Antibody Fv Against a Heavy-Metal-Associated Domain

The target is a heavy-metal-associated domain-containing protein from Chryseosolibacter, and the sequence studied may be one domain of it: MQTLKQTYLVEGMTCAGCERTVQKVIANIEGVASSRVDLASATVFVEYDPSKVNIENIRAAVNKVGYKFVGERPSGGQREGSDEAV

The binder is an antibody Fv, a heavy chain variable domain (HC) paired with a light chain variable domain (LC), and it starts from this sequence: VH: EVQLVESGGGVVQPGRSLRLSCAASGFTFSDYAMHWVRQAPGKGPEWVAVISADGDRKHSADSVKGRFTISRDNSFNTLYLQMNSLGPEDTAVYYCARGNAPGKYALGLDGLDFWGQGTLVTVSS VL: QSVLTQPPSVSGAPGQRVTISCTGSSSNSRLLFDVHWYQQLPGRAPKLLIFDNDERPSGVPDRFSGSKSGTSASLAITGLQTEDEAYYYCQSLDDSNYNTVFGGGTKVTVL

Co-folded model of the target and the binder:
């Protein structure tokens, strides 16, 4: 069984309760093997089966519980995800 | 001295509409998610809807989806509930309540730390 | 059936300890999300008593405490006082639809 490992930016996580909520809502999606929030970097690491889960399923779950799913963290040579992107 | 004051309740016939208001004071209204919660006579609370601090995100209970619309006006520190197609099952005291911690995007998860005293809506023929 | 189940009543003498359970059921049998607790005195709006399972808001006495384990959460009141006679409600999210849900409530009677 193939899984993907991705790290996503999530805005609005300000506390330990926020961390628990985001981790749990992502882990509740069928096909997610694990999720782990890092509050300091405002990210969530997700391991999932891409035949069952896509990025939009993760985005919808996070947004529904009141956090802003931004997307994948940009690669090291380029910074995206700011409000000023055109 | 956070204060939340609901108004707009009353007696209406089935099928009619009402708009509830909640005037907020004593805190920075635009920093907090706001909720409507109702309580039918002799029953426990039932959550109705939530709106994010900036007003961009809304979520409502399945029992009122499509009939009730939560909104806010941050320049007037007021929360609203538009209630359409009212039935007897909507008879309740309606409370506005504040989300526990400030947060631009927060919805529904942070406990409700201040409540108004409620406004009664009675739907009867 | 409520997705959060509480006993309809509990009672205790002044000074005793009482506990109130909140158990996930039906579509919310796993009780995945944090639990919050409210006290409602007769004729009053609910008041937040415990949030995020075990946190007390400012002004809530430390004789009120909360915990969550597995599919159940608990509110404990130690040193029970006559003014604690009220209804107590738990609140969480439903696992299946992420709606906010309340338990049916527990009447605490002080003997």
């Amino acid at each position: 069984m193939q899984t993907l490992k991705q790290t996503y930016l999530v805005e609005g996580m300000t506390c330990a309760g926020c961390e628990r909520t985001v981790q749990k809502v992502i882990a509740n999606i069928e096909g997610v093997a694990s999720s782990r929030v890092d509050l300091a970097s405002a990210t969530v690491f997700v391991e999932y089966d891409p035949s069952k889960v896509n990025i939009e399923n993760i985005r919808a779950a996070v947004n529904k519980v009141g956090y802003k799913f931004v997307g994948e963290r940009p690669s090291g040579g380029q910074r995206e995800g700011s409000d000023e992107a055109v | 001295e956070v204060q939340l004051v609901e108004s707009g309740g009353g007696v209406v016939q089935p099928g009619r509409s009402l708009r509830l208001s909640c005037a907020a004071s004593g805190f920075t209204f635009s920093d907090y998610a706001m909720h409507w919660v109702r309580q039918a006579p002799g029953k426990g609370p039932e959550w109705v809807a939530v709106i994010s601090a900036d007003g961009d995100r809304k979520h409502s209970a399945d029992s009122v989806k499509g009939r009730f619309t939560i909104s806010r006006d941050n320049s007037f520190n007021t929360l609203y509930l538009q209630m359409n197609s009212l039935g007897p099952e909507d008879t309740a005291v309606y409370y506005c309540a504040r989300g526990n911690a400030p947060g631009k995007y927060a919805l529904g998860l942070d406990g409700l730390d201040f409540w108004g005293q409620g406004t009664l809506v009675t739907v009867s023929s | 059936q409520s997705v959060l189940t509480q006993p309809p009543s509990v009672s205790g003498a002044p000074g005793q300890r009482v506990t109130i359970s909140c158990t996930g059921s039906s579509s919310n049998s796993r009780l995945l999300f944090d639990v919050h607790w409210y006290q409602q005195l007769p004729g009053r709006a609910p008041k937040l008593l415990i949030f995020d399972n075990d946190e007390r808001p400012s002004g809530v006495p430390d004789r009120f405490s909360g915990s969550k384990s597995g599919t159940s959460a608990s509110l404990a009141i130690t040193g029970l006082q006559t003014e604690d006679e009220a209804y107590y409600y738990c609140q969480s999210l439903d696992d299946s639809n992420y709606n906010t849900v309340f338990g049916g409530g527990t009447k605490v009677t002080v003997l």

Every structure described here is modelled, and every verdict on binding rests on a computed estimate, not on a measurement. Residues are numbered sequentially along each chain, not by an antibody numbering scheme.

Domains of this family typically hold a metal ion with a pair of cysteines, here target C15 and C18. The binder sits beside that loop. On one side, the LC faces a target helix that presents R20, T21, K24, V25 and N28. On the other, the HC covers E11 and G12, the loop residues G66 and Y67, and K68 on the neighbouring strand. Target K64 and V65, at the end of a second helix, lie between the two. The surface is thus rich in positive charge, with greasy patches and one exposed aromatic ring.

In the starting model, HC Y105 rests against target E11, G12, Y67 and K68, HC L107 against G66, and HC L109 against T21 and V65. HC R57 hydrogen-bonds to the backbone of Y67. From the LC, F33 covers T21, K24 and V25, D34 forms salt bridges with R20 and K24, and Y98 touches V25, K64 and V65 while hydrogen-bonding to N28.

Introduced into this binder, LC F33→L + D34→I is predicted to be a severe setback for binding. Both residues sit in CDR-L1, against the target helix. F33 lies on T21, K24 and V25, and D34 pairs its negative charge with R20 and K24. The mutant has no reliable modelled placement, so its new contacts cannot be read. Isoleucine carries no charge and cannot form those salt bridges, which probably contributes, but the two substitutions are not separated. The starting design remains the best so far.

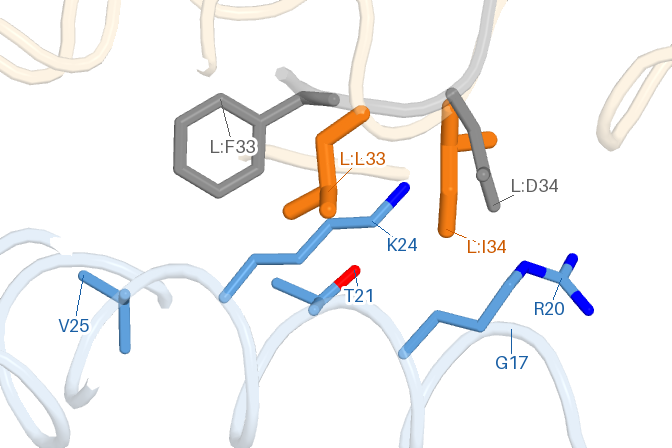
Close-up of LC F33→L + D34→I with target G17, R20, T21, K24 and V25; the old side chains are gray, the new ones orange and the target's residues blue. Throughout, dashed lines are the polar contacts of just the one model drawn; the text follows the consensus of the predictions, so the two can differ.

Introduce LC F33→Y alone and what you get is a predicted decline in binding, plain but not drastic. The ring is kept and a hydroxyl is added to it, at a position that covers target T21, K24 and V25. The model does not settle on a trustworthy pose for the tyrosine. A likely reason is that the added polar group suits this partly greasy contact less well than a bare ring. The starting design stands.

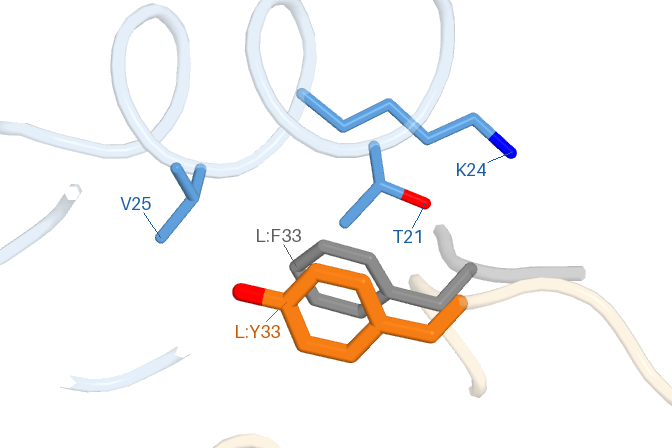
Close-up of LC F33→Y with target T21, K24 and V25.

The verdict on LC Y98→W is strongly reduced binding, as predicted. Y98, in CDR-L3, does two jobs: its ring touches target V25, K64 and V65, and it hydrogen-bonds to N28. Tryptophan is also aromatic, but it is bulkier and has no hydroxyl, so it may not be able to do both jobs in the same space. Its own contacts remain unknown, because the modelled position is too uncertain. The best design so far is unchanged.

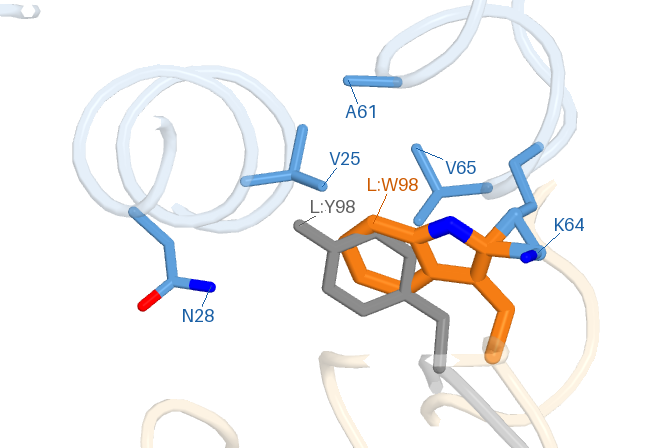
Close-up of LC Y98→W with target V25, N28, A61, K64 and V65.

With HC Y105→Q + LC L32→G, the overall complex seems much more loosely bound, by prediction. HC Y105, in CDR-H3, lies on target E11, G12, Y67 and K68. LC L32, in CDR-L1, touches N28 with its side chain and hydrogen-bonds to K24 through its backbone. Glutamine has no aromatic ring and glycine has no side chain, so contact surface is probably lost at both ends of the interface. The mutant's pose is not dependable, and the result cannot be divided between the two substitutions. The starting design is kept.

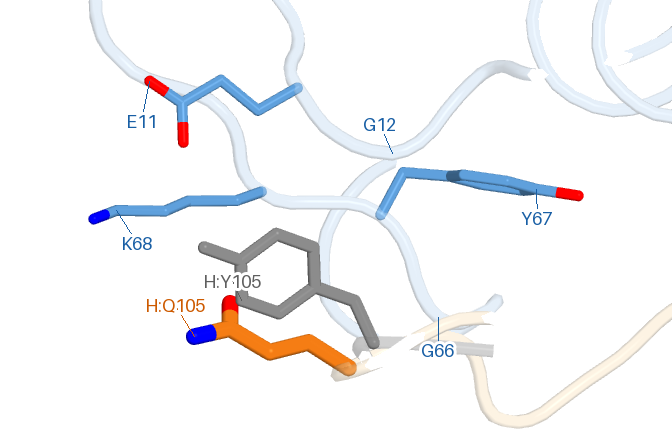
Close-up of HC Y105→Q with target E11, G12, G66, Y67 and K68.

Scoring of HC R57→I + LC F33→E against the target places it below the best design so far, a clear predicted loss. HC R57, in CDR-H2, hydrogen-bonds to the backbone of target Y67, and LC F33 covers T21, K24 and V25. Isoleucine cannot make a side-chain hydrogen bond, and glutamate gives up the aromatic ring, so either change could hurt. Glutamate's negative charge near K24 does not rescue the pair. No firm pose is available, and the blame cannot be assigned. The starting design still leads.

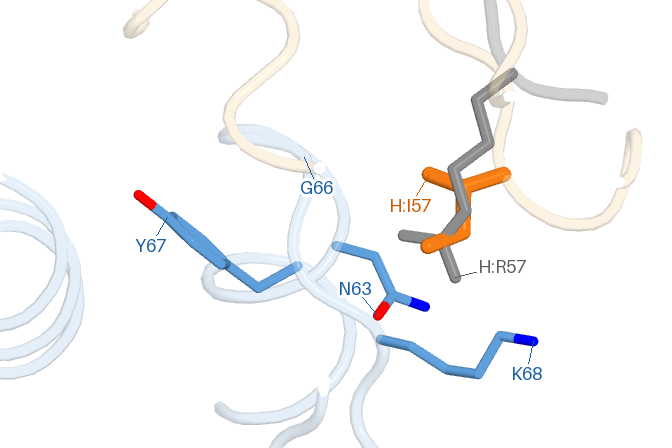
Close-up of HC R57→I with target N63, G66, Y67 and K68.

The effect of LC Y98→R on binding is predicted to be strongly negative. The position is the one that touches target V25, K64 and V65 and hydrogen-bonds to N28. Arginine removes the ring and brings a positive charge towards K64, which is also positive, so repulsion is a plausible cause. The modelled placement is too unsure to show where the arginine goes. The starting design is retained.

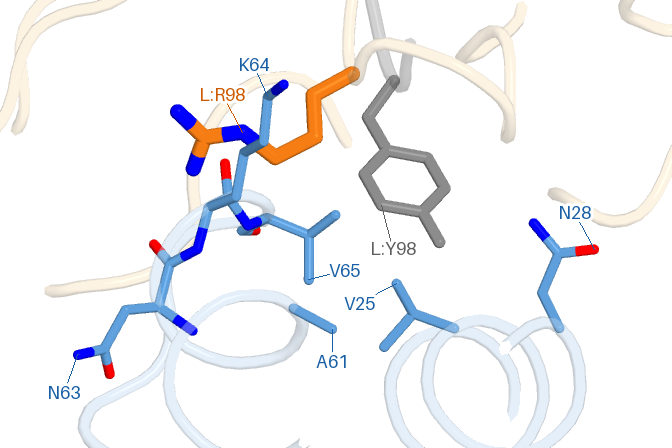
Close-up of LC Y98→R with target V25, N28, A61, N63, K64 and V65.

Introduced into this binder, LC N28→K is predicted to be an improvement for binding. The residue is in CDR-L1, and the binder's N28 should not be confused with the target's N28. The asparagine has no lasting contact with the target, and neither does the lysine that replaces it. The contacts therefore do not explain the gain, which is all the less obvious because the substitution adds positive charge to a binder facing a positive surface. LC K28 is carried forward in the new best design.

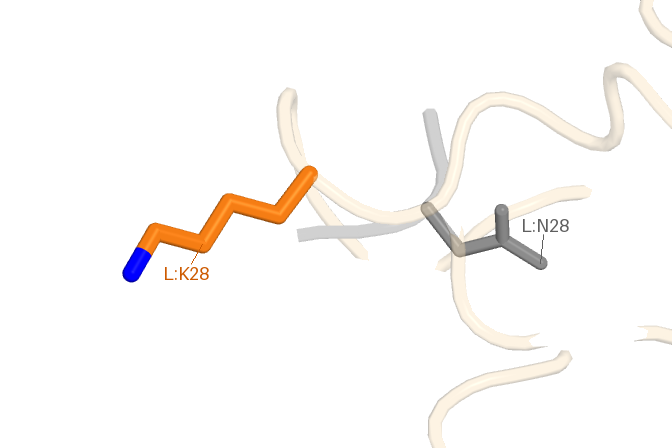
Close-up of LC N28→K, with no target residue close enough to be drawn.

Introduce LC F33→Y + Y98→F and what you get is a large predicted decline in binding. One substitution adds a hydroxyl to the ring over target T21, K24 and V25; the other removes the hydroxyl from the ring near V25, K64 and V65. Phenylalanine cannot make the side-chain hydrogen bond to N28, a probable part of the loss. F33→Y alone, before LC K28 was present, fell less far, which hints that Y98→F adds harm of its own without proving it. The mutant's pose is unreliable, and the design with LC K28 stays in place.

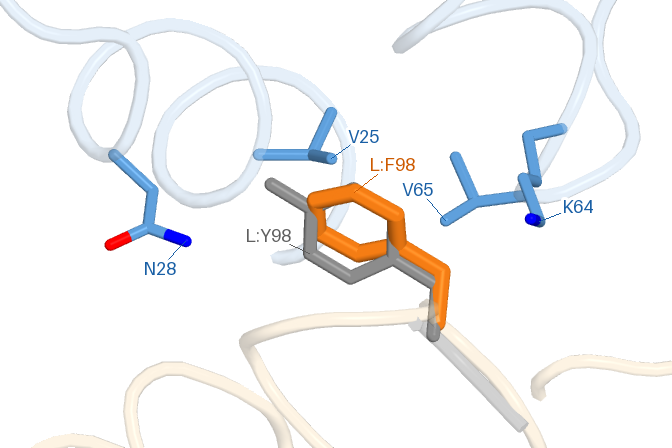
Close-up of LC Y98→F with target V25, N28, K64 and V65.

The verdict on HC L107→K is improved binding, again as a prediction. In CDR-H3, the leucine rests on target G66, whereas the lysine lies against Y67. The gain has a price: HC Y105 loses its contact with Y67, and LC N97 loses a backbone hydrogen bond to K64. Lysine's long chain can cover an aromatic ring while its charged end stays in water, which may favour it here. HC K107 joins LC K28 in the best design so far.

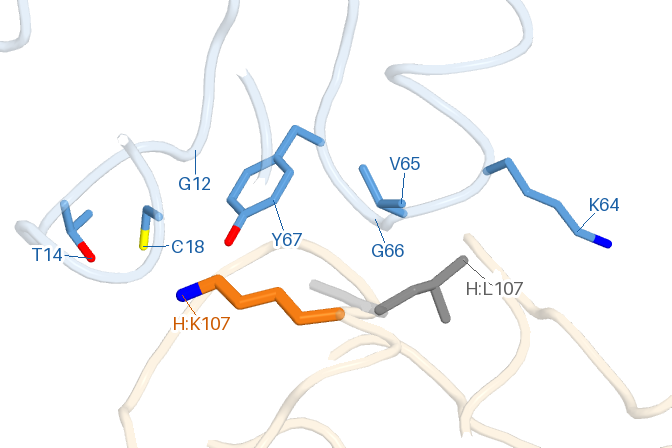
Close-up of HC L107→K with target G12, T14, C18, K64, V65, G66 and Y67.

With HC R57→L, the overall complex seems about as tightly bound, according to the prediction. In the current best design, R57 touches target K68 but also brings a like charge close to it. Leucine makes no lasting contact. Losing some contact and some repulsion together may roughly cancel out. The arginine is kept.

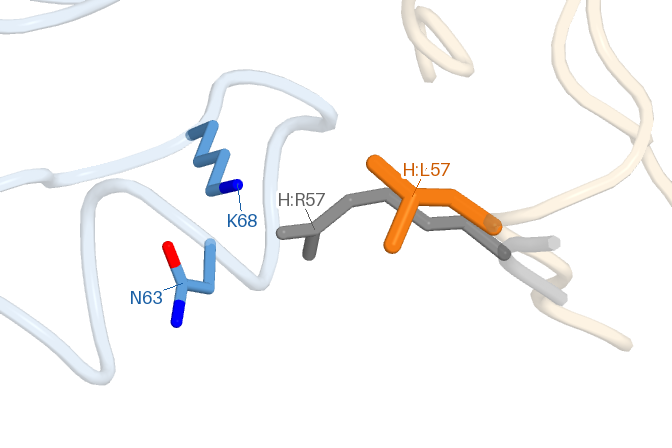
Close-up of HC R57→L with target N63 and K68.

Scoring of HC S52→F + A106→P against the target places it above the best design so far, a plain predicted gain. S52, in CDR-H2, has no steady contact, while F52 covers target G66. A106, in CDR-H3, only grazes V65 and G66, while P106 rests on G66 and Y67 and makes a backbone hydrogen bond to Y67. Around them, HC R57 hydrogen-bonds to the backbone of G66, HC Y105 regains Y67, and HC K107 moves from Y67 to C15. LC F33 loses T21 and LC Y98 loses V65. The larger, greasier side chains probably help by covering more of the loop, though their shares cannot be separated. Both are carried forward.

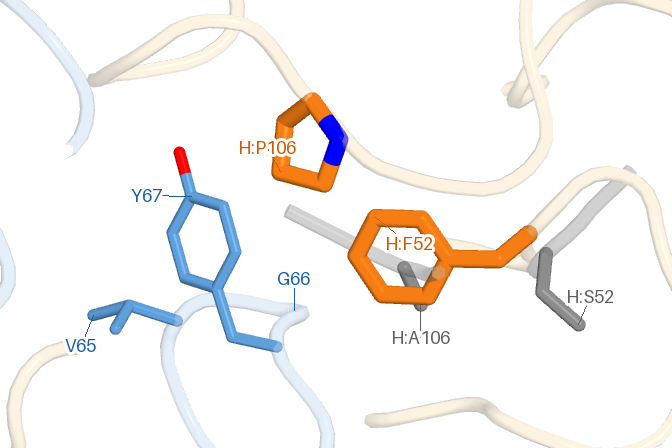
Close-up of HC S52→F + A106→P with target V65, G66 and Y67.

The effect of HC Y105→V on binding is predicted to be negative, to a plain degree. The tyrosine hydrogen-bonds to target E11 and lies on E11, G12, Y67 and K68; the valine reaches only G12. The pose shifts as well. HC H59 loses its hydrogen bond to the backbone of N63, and HC P106 loses both its contact with G66 and its backbone hydrogen bond to Y67. HC R57 gains a bond to the backbone of Y67, and LC Y98 regains V65, without making up the difference. Valine is small and has neither ring nor hydroxyl, the likely root of the loss. Y105 stays.

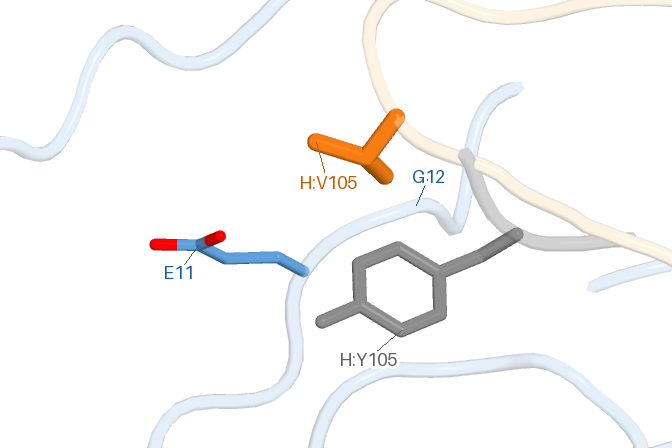
Close-up of HC Y105→V with target E11 and G12.

Introduced into this binder, HC D54→N is predicted to be a severe setback for binding. Neither aspartate nor asparagine, in CDR-H2, has a steady contact with the target. The pose nevertheless shifts: HC H59 loses the backbone of N63, and HC Y105 loses its hydrogen bond to E11 and its contact with Y67. HC F52 gains V65, and HC R57 gains G66 and the backbone of N63. The substitution removes a negative charge, but the contacts do not show why that should cost so much. D54 is retained.

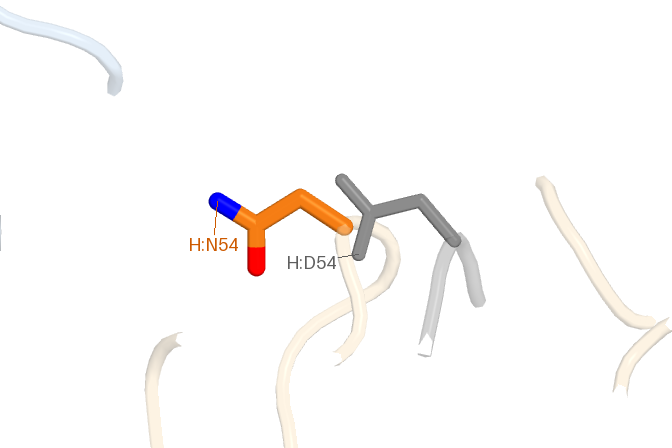
Close-up of HC D54→N, with no target residue close enough to be drawn.

Introduce HC P102→D + K107→D and what you get is a large predicted decline in binding. Both positions are in CDR-H3. P102 has no steady contact, and K107 rests on target C15. Aspartate is shorter than lysine and reverses its charge, so that contact is probably lost, but no dependable pose confirms it and P102→D may share the blame. The best design so far is unchanged.

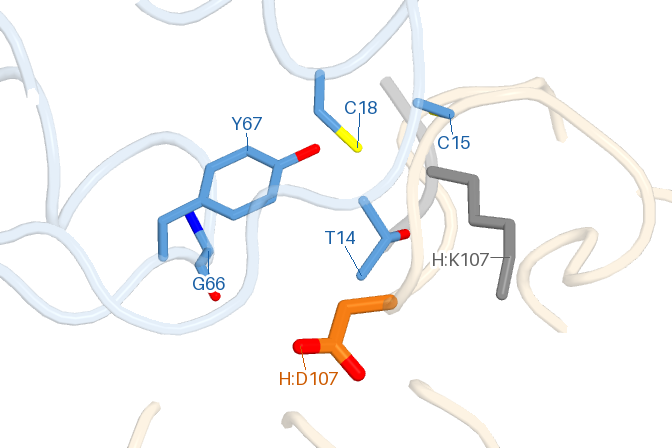
Close-up of HC K107→D with target T14, C15, C18, G66 and Y67.

The verdict on LC T100→S is strongly reduced binding, on the model's prediction. This CDR-L3 residue has no steady target contact before or after, and the substitution removes just one methyl group. Elsewhere, HC H59 loses the backbone of target N63, HC Y105 loses Y67 and HC P106 loses G66, while HC K107 gains C18 and Y67 and LC Y98 gains V65. These changes accompany the drop, but why so small a substitution should cause them is unclear. T100 stays.

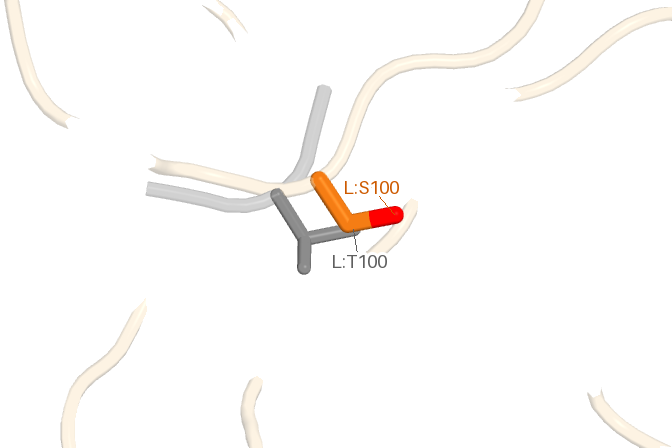
Close-up of LC T100→S, with no target residue close enough to be drawn.

The best design overall therefore carries HC S52→F, A106→P and L107→K together with LC N28→K, and it is predicted to bind far better than the starting design, with moderate confidence in the modelled interface: VH: EVQLVESGGGVVQPGRSLRLSCAASGFTFSDYAMHWVRQAPGKGPEWVAVIFADGDRKHSADSVKGRFTISRDNSFNTLYLQMNSLGPEDTAVYYCARGNAPGKYPKGLDGLDFWGQGTLVTVSS VL: QSVLTQPPSVSGAPGQRVTISCTGSSSKSRLLFDVHWYQQLPGRAPKLLIFDNDERPSGVPDRFSGSKSGTSASLAITGLQTEDEAYYYCQSLDDSNYNTVFGGGTKVTVL

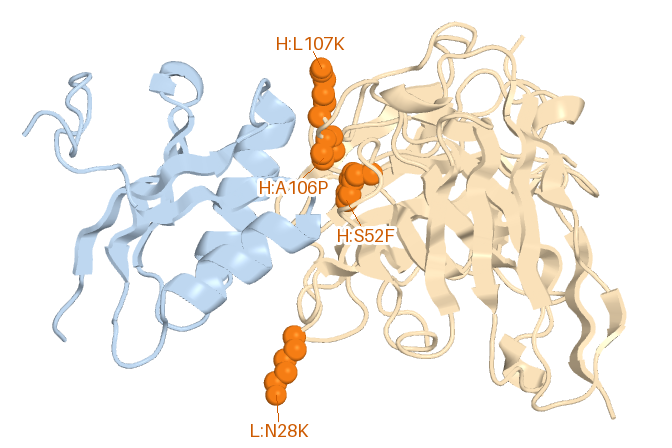
The whole complex, with the target pale blue, the binder pale orange and the side chains that differ from the start shown as orange spheres.

What the predictions favor for this target is an aromatic anchor at each side of the site. At LC 98 they favor tyrosine: tryptophan and arginine each fall far short, and phenylalanine does so in company with another substitution. At HC 105 they also favor tyrosine, which reaches target E11 and Y67; valine is worse, and glutamine is worse in a pair. At LC 33 they favor a plain phenylalanine ring over tyrosine, while the evidence against leucine and glutamate comes only from pairs. An acidic residue at LC 34 suits target R20, although its loss is never seen alone.

Over the loop at target G66 and Y67, the predictions favor phenylalanine at HC 52 with proline at HC 106, as a pair, and lysine over leucine at HC 107. Aspartate at HC 107 looks unwise, with the doubt that it came with a second change. HC 57 is more tolerant, since leucine there makes little difference, at least before the changes at HC 52 and 106. Positive charge is not ruled out everywhere: lysine helps at LC 28 and HC 107, but arginine at LC 98, close to target K64, does not. Finally, HC D54 and LC T100 are best left alone even though they touch nothing steadily, because a residue without a contact can still matter to the predicted pose.